# A minibinder for LptA

The target is the lipopolysaccharide export system protein LptA from Betaproteobacteria.

Target sequence: MIKNNSKLASKELTSWKILLLLPLIFNPTQALAEKADREQPINIESDSAHMDDKTSTAVFEGNVVLTQGTLLIKADTLTVLQENDVFKQGIAIGDLAYFRQKREGYEDYIEGEAKRIEFDAITDQLRMTDTAKLWREGDQVQGKFIHYDAATETFTVRSDGGNAESGDGSNGRVKAIIQPKKRVEP

Starting binder: NHPSFSSITIKPSVRRVKAKGEYKKAVKATGSKKKKKELFKQLKAAEAVIEAQYEKDIAEWEAYEAAKNQ

Backbone model:
Amino acid sequence: MIKNNSKLASKELTSWKILLLLPLIFNPTQALAEKADREQPINIESDSAHMDDKTSTAVFEGNVVLTQGTLLIKADTLTVLQENDVFKQGIAIGDLAYFRQKREGYEDYIEGEAKRIEFDAITDQLRMTDTAKLWREGDQVQGKFIHYDAATETFTVRSDGGNAESGDGSNGRVKAIIQPKKRVEP
Amino acid sequence: NHPSFSSITIKPSVRRVKAKGEYKKAVKATGSKKKKKELFKQLKAAEAVIEAQYEKDIAEWEAYEAAKNQ
């Protein structure tokens, strides 16, 4: 009887295994760290928290600080809404609640404050209600409602209920301050 | 449905806030320095358990995402 000598267990490096070795040479992981903030871990600190597993709702109370990548939210209360273990929405309430987020691909930040800030974890949108103010590089807008779309880096500002006259116009009016964009190096 | 990355990252925040709150409350209730040192060790042990579970959940999520993109 002839013994089997099939040693086809030869070690073959496929092209995709060779590609796996490239990260050791280039270390390209930094490029992924500049992706949208929603792909980063969420960390929330507060004085107290409780969670209802049945409704997938978490409530954080007292000196609340949420971070997710460059997104920072500070509030008195933060409610986190989930559906089927998918994070859907955060609702920050304070006097005032505050947010800050870096613009994707730029060095500047957008900042805002309002009594209520809702952020949508699916669409990367923020809705700010009551005493809402938003500013970026010295530009400032304020009104009753501000909607900021972080994905497109656009915003809209609205007065009281979408009609400035219906709210008696005292504090619901839209206001904007726009700065010149030129910089002078010393 | 599989948990989102954001949902997996929120859970350790809830657990950590609760553990830290219990630690702070227990520290206020005692004047013993020996007891305070023990409570701090218990907090750090609880935080380590929370982190270990989080790392498992992240690894599971990464495996699911990799399989989904086949």

All structures and effects on binding described here are computed estimates, and none has been tested by experiment.

## The binder's first helix and the loop before it

Trial 1: What happens when binder Thr9 changes to Trp and Val17 to Asn?

Result: The pair is predicted to be very harmful. Thr9 hydrogen-bonds to the backbone of target Ile42, while Val17 rests against target Ser48, Ala49 and Phe60. The variant cannot be placed reliably, but Trp may be too bulky and Asn too polar for these spots.

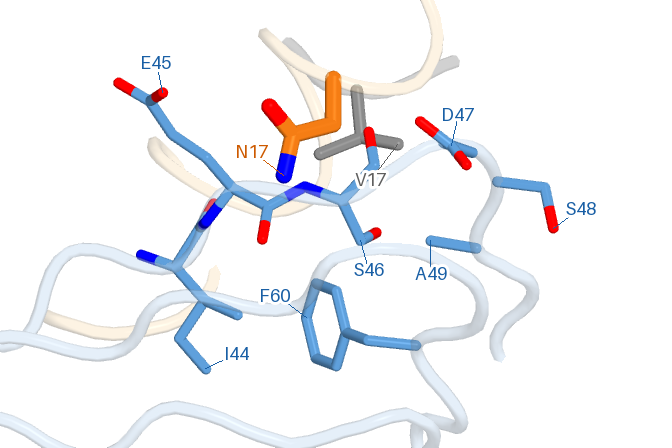
Val17 to Asn, overlaid on the earlier pose near target Ser48, Ala49 and Phe60, with the old side chain gray, the new one orange and target residues blue. These views use one predicted model apiece and draw its polar contacts as dashes; a bond that most other predictions lack is treated as absent in the text.

Trial 2: How does the binder fare with Phe5 to Met and Ile10 to Phe?

Result: It is far less likely to bind, by the model. Phe5 lies along target Glu39, Gln40 and Pro41, and Ile10 sits among target Ile42, Val80 and Phe87. No dependable complex emerges; a ring at position 10 might crowd this hydrophobic patch.

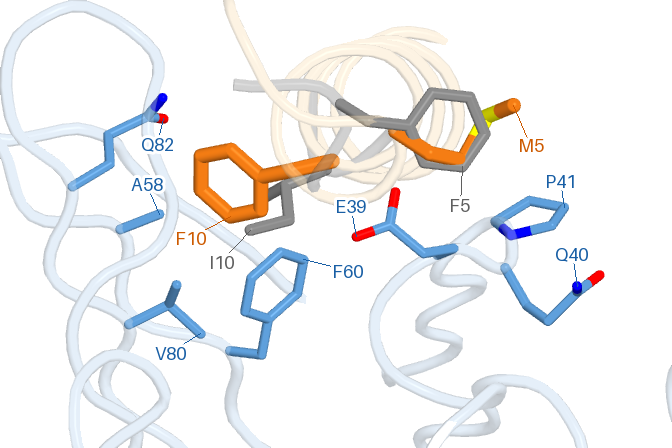
Ile10 to Phe and Phe5 to Met, with target Glu39, Pro41, Phe60 and Val80.

Trial 3: What about binder Pro3 to Asn with Ser7 to Asn?

Result: These mutations are predicted to be strongly harmful. Pro3 touches target Asp85, while Ser7 hydrogen-bonds to target Gln82 and the backbone from Asp85 to Phe87. The new contacts are uncertain, though Asn may not fit where the smaller Ser does.

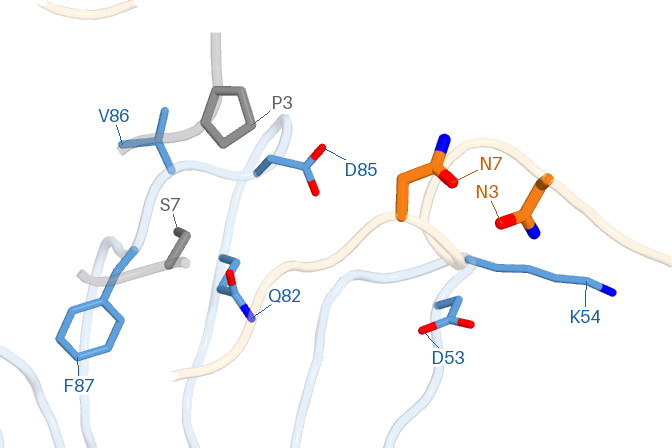
Ser7 to Asn and Pro3 to Asn, overlaid on the earlier pose near target Gln82, Asp85 and Phe87.

Trial 4: What follows from binder Thr9 to Gln and Val17 to Ala?

Result: By the model, binding becomes much less likely, with no clear docking position. Gln may fail to reproduce Thr9's bond to target Ile42, and Ala offers less nonpolar surface to target Phe60.

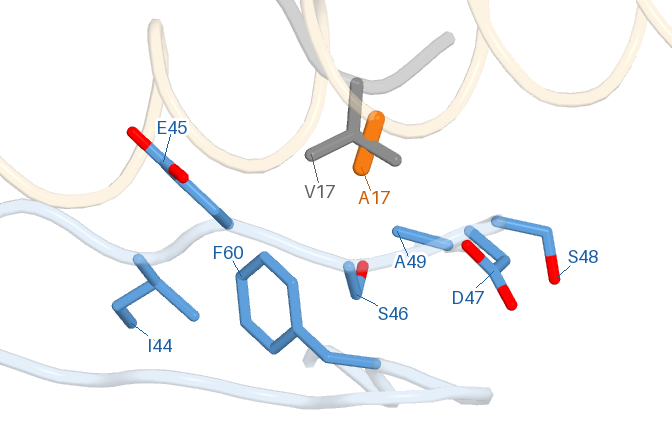
Val17 to Ala, with target Ser48, Ala49 and Phe60.

## The target's hydrophobic surface

Trial 5: What do binder Ile10 to Leu and Tyr54 to Phe do?

Result: Together they are predicted to be harmful. Tyr54, in the second helix, only grazes target Pro41, so the altered branching at position 10, beside target Ile42 and Phe87, seems the likelier cause. The variant's placement is too uncertain to confirm this.

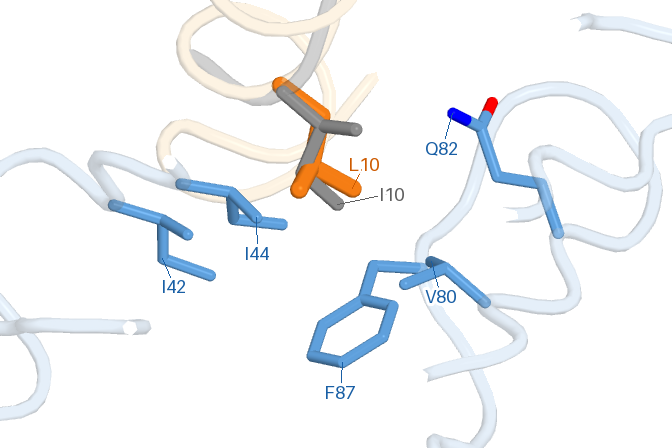
Ile10 to Leu, with target Ile42, Val80 and Phe87.

Trial 6: How does the binder respond to Ser7 to Ala and Val14 to Tyr?

Result: It is far more likely to bind, by the model, and both mutations carry forward in the best design so far. Val14 touches target Met51 and Phe60. Tyr keeps these, reaches target Ala49 and His50, and hydrogen-bonds to the Met51 backbone, as suits a broad ring with a polar tip.

Ala7 gives up serine's hydrogen bonds and only brushes the target. Elsewhere, binder Arg16 gains a hydrogen bond to target Asn43, and binder Ile10 trades target Val80 for Ile44. Tyr14 plausibly drives the gain, but this trial does not separate the mutations.

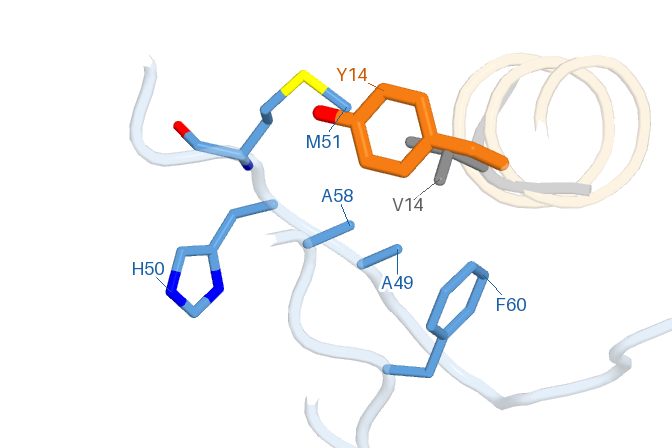
Val14 to Tyr, with target Ala49, His50, Met51 and Phe60.

Trial 7: What if binder Thr9 changes to Asn and Tyr14 to Val?

Result: The change is predicted to be very harmful relative to the best design so far. Asn9 preserves the bond to the target's Ile42 backbone, whereas Val14 loses target Ala49 and the Met51 backbone bond. This points toward tyrosine's importance, although Asn9 may contribute.

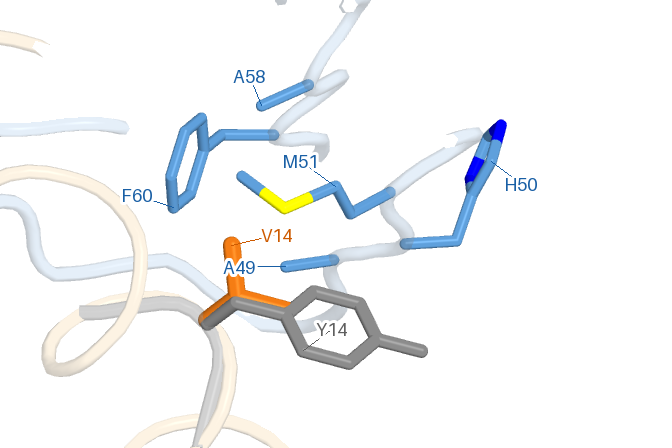
Tyr14 to Val, with the old binder overlaid on the new pose near target Ala49, Met51 and Phe60.

Trial 8: Where do binder Phe5 to Ile and Ala7 to Val lead?

Result: The model makes this variant much less likely to bind. Ile5 keeps target Glu39 but loses Gln40 and Pro41. Val7 presses against target Gln82 and Asp85 to Phe87, while binder Ser4 loses its contacts with target Val86 and Phe87. The extra bulk may push the binder's loop away.

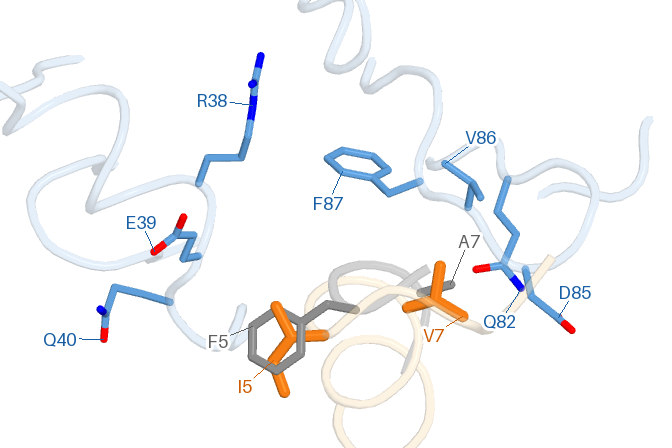
Ala7 to Val and Phe5 to Ile, with target Glu39, Gln82, Val86 and Phe87.

Trial 9: What is the effect of binder Ile10 to Leu and Tyr14 to Leu?

Result: It is predicted to be strongly harmful. Leu10 exchanges target Ile42 and Phe87 for Phe60, Val80 and Gln82. Leu14 still meets target Met51 and Phe60 but lacks tyrosine's reach and hydrogen bond, suggesting that hydrophobicity alone is insufficient.

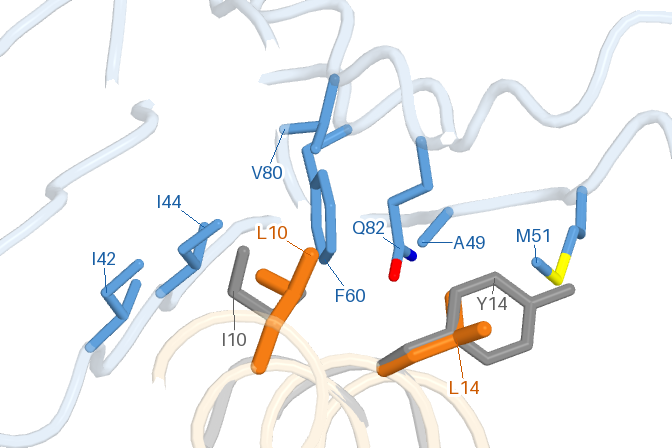
Tyr14 to Leu and Ile10 to Leu, with target Ile44, Met51, Phe60 and Val80.

Trial 10: How about binder Thr9 to Ile with Tyr14 to His?

Result: Binding is far less likely, by the model, and the arrangement is unresolved. Ile has no hydroxyl to offer the target's Ile42 backbone, and the shorter His may not reach the backbone of target Met51.

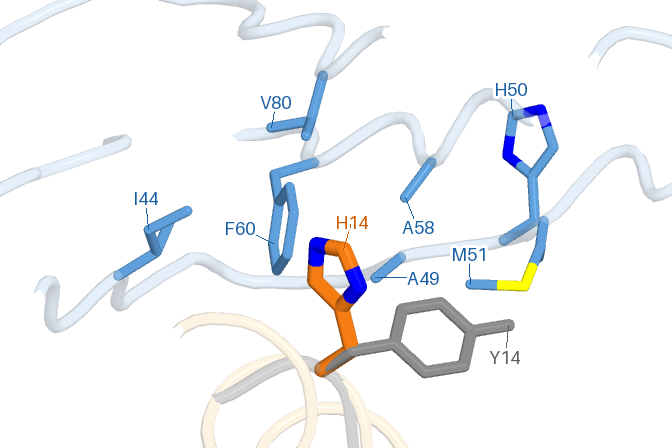
Tyr14 to His, overlaid on the earlier pose near target Ala49, Met51 and Phe60.

## The loop contacts and the rim

Trial 11: What comes of binder Ser4 to Asp and Arg16 to Ala?

Result: The combination is predicted to be very harmful. Ser4 pairs backbone to backbone with target Asp85, whose charge could repel another Asp. Ala cannot replace Arg16's bond to target Asn43. Without a trustworthy complex, both explanations remain tentative.

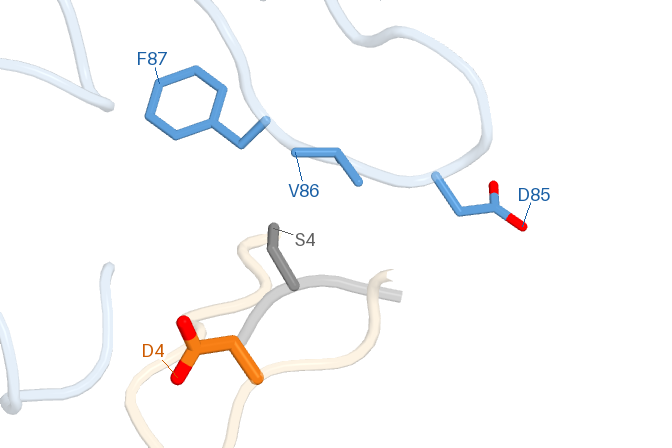
Ser4 to Asp, overlaid on the earlier pose near target Asp85, Val86 and Phe87.

Trial 12: How do binder Ser4 to Val and Phe5 to Leu fare?

Result: They leave the design much less likely to bind, by the model, with no settled placement. Val probably forfeits Ser4's bond to the target's Phe87 backbone, and Leu lacks a flat ring to lay against target Pro41.

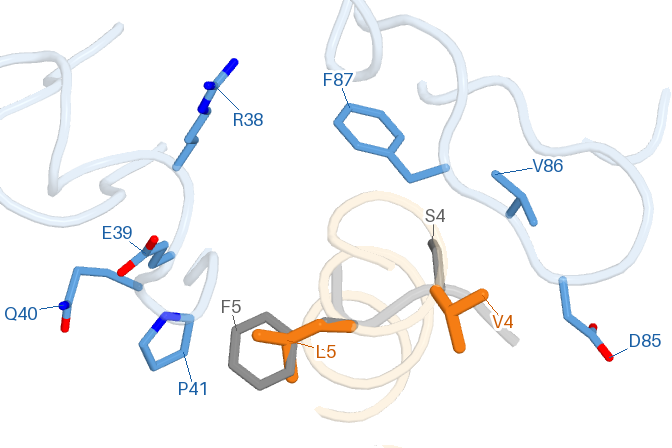
Ser4 to Val and Phe5 to Leu, with target Glu39, Pro41, Asp85 and Phe87.

Trial 13: What happens with binder Ser6 to Asp and Thr9 to Asn?

Result: This pair is predicted to be highly harmful, and its contacts cannot be read reliably. Ser6 lies against target Phe87, where burying a charge could be costly. Asn9 retains the bond to target Ile42 in trial 7, but that does not rule out a cost here.

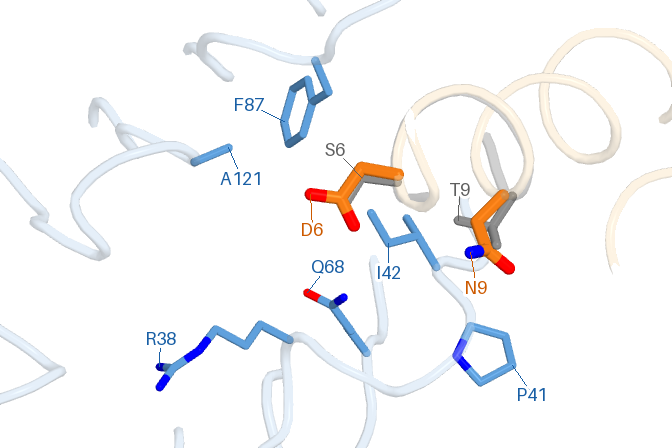
Ser6 to Asp and Thr9 to Asn, with target Pro41, Ile42, Gln68 and Phe87.

Trial 14: What if the binder takes Phe5 to His and Tyr14 to His?

Result: By the model, it is far less likely to bind and finds no convincing position. Both side chains remain aromatic, but smaller, more polar rings may cover target Pro41 and Phe60 less well.

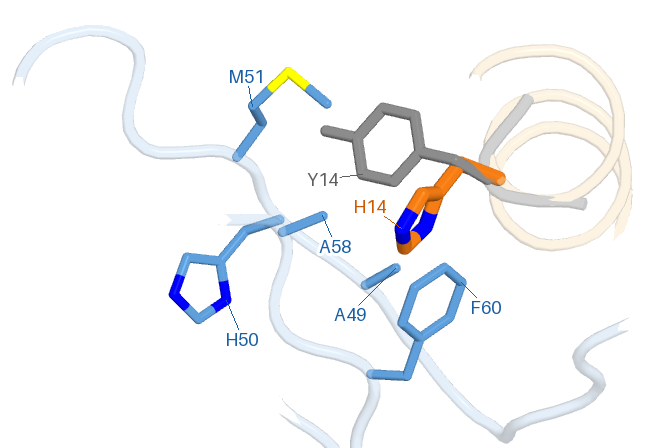
Tyr14 to His, overlaid on the earlier pose near target His50, Met51 and Phe60.

Trial 15: What do binder Pro3 to Lys and Arg16 to Tyr bring?

Result: They are predicted to be very harmful. Replacing the rigid Pro may loosen the loop beside target Asp85, and Tyr may miss Arg16's bond to target Asn43. The new geometry is too doubtful to tell.

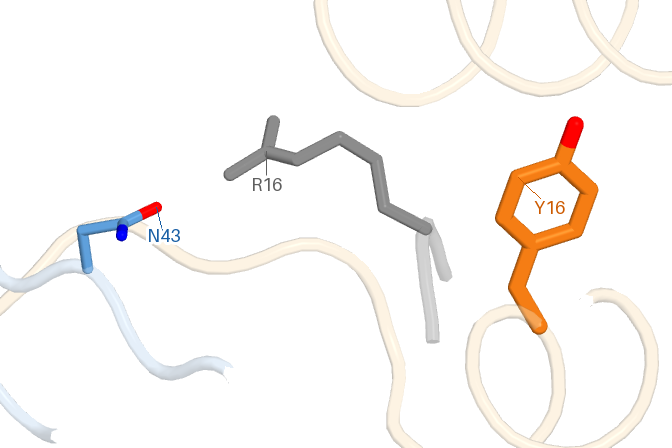
Arg16 to Tyr, overlaid on the earlier pose near target Asn43.

Trial 16: What follows from binder Ser6 to Asn and Ala26 to Gly?

Result: The pair is predicted to be helpful, and both mutations join the best design so far. Ser6 touches only target Phe87 at this stage. Asn6 also reaches target Ile42 and hydrogen-bonds to Gln68, as a longer, uncharged amide can. Position 26 has no lasting target contact before or after, so Asn6 is the likelier contributor, though it is not tested alone.

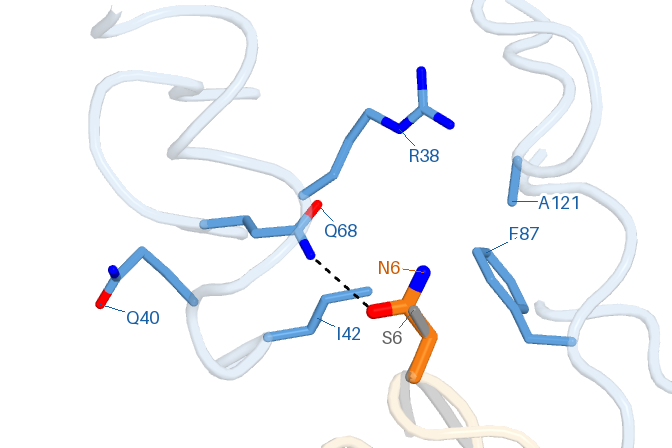
Ser6 to Asn, with target Ile42, Gln68 and Phe87.

Trial 17: How does the binder respond to Pro3 to Lys and Lys18 to Asn?

Result: It is much less likely to bind, by the model, and cannot be positioned with confidence. Lys18 only skims target Ala49, so suspicion falls on losing Pro3 beside target Asp85, a loss shared with trials 3 and 15.

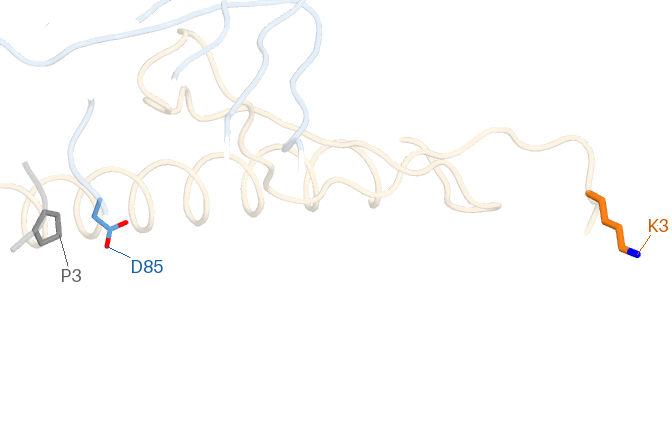
Pro3 to Lys, overlaid on the earlier pose near target Asp85.

## The whole interface

The overall best design comes from trial 16 and carries Ser6 to Asn, Ser7 to Ala, Val14 to Tyr and Ala26 to Gly. By the model, it is far more likely to bind than the starting binder, and its interface is confidently predicted.

Final binder: NHPSFNAITIKPSYRRVKAKGEYKKGVKATGSKKKKKELFKQLKAAEAVIEAQYEKDIAEWEAYEAAKNQ

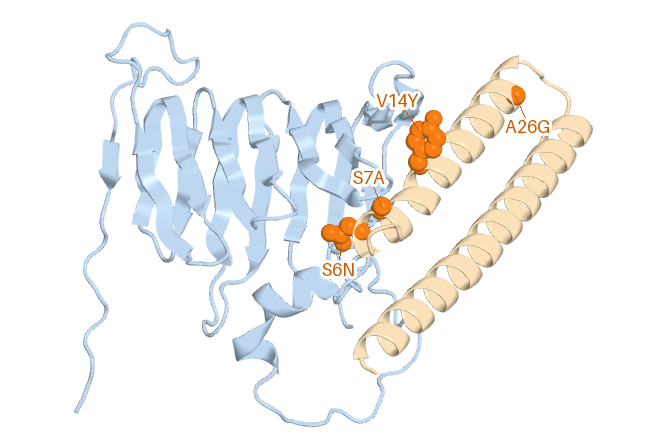
The final complex, with the target pale blue, the binder pale orange and side chains that differ from the start as orange spheres.

What does LptA want from a binder?

The predictions favor an interface carried by the binder's first helix and the loop before it. Along the helix, they favor Ile10 against target Ile42, Ile44, Val80 and Phe87, and Val17 against target Ala49 and Phe60. Between them, binder Tyr14 combines aromatic packing with a hydrogen bond to the target's Met51 backbone. Near the loop, they favor a rigid Pro3, a flat Phe5 over target Glu39 to Pro41, and a small residue at position 7.

The favored polar residues each have a partner: binder Ser4, Thr9 and Ser13 bond to the target's backbone, while Asn6 and Arg16 bond to target Gln68 and Asn43, respectively. The predictions argue against negative charge at binder positions 4 and 6, bulk at 7, reshaping Ile10, and replacing Pro3, Phe5, Thr9 or Tyr14. Because every trial pairs mutations, these single-position preferences remain inferences.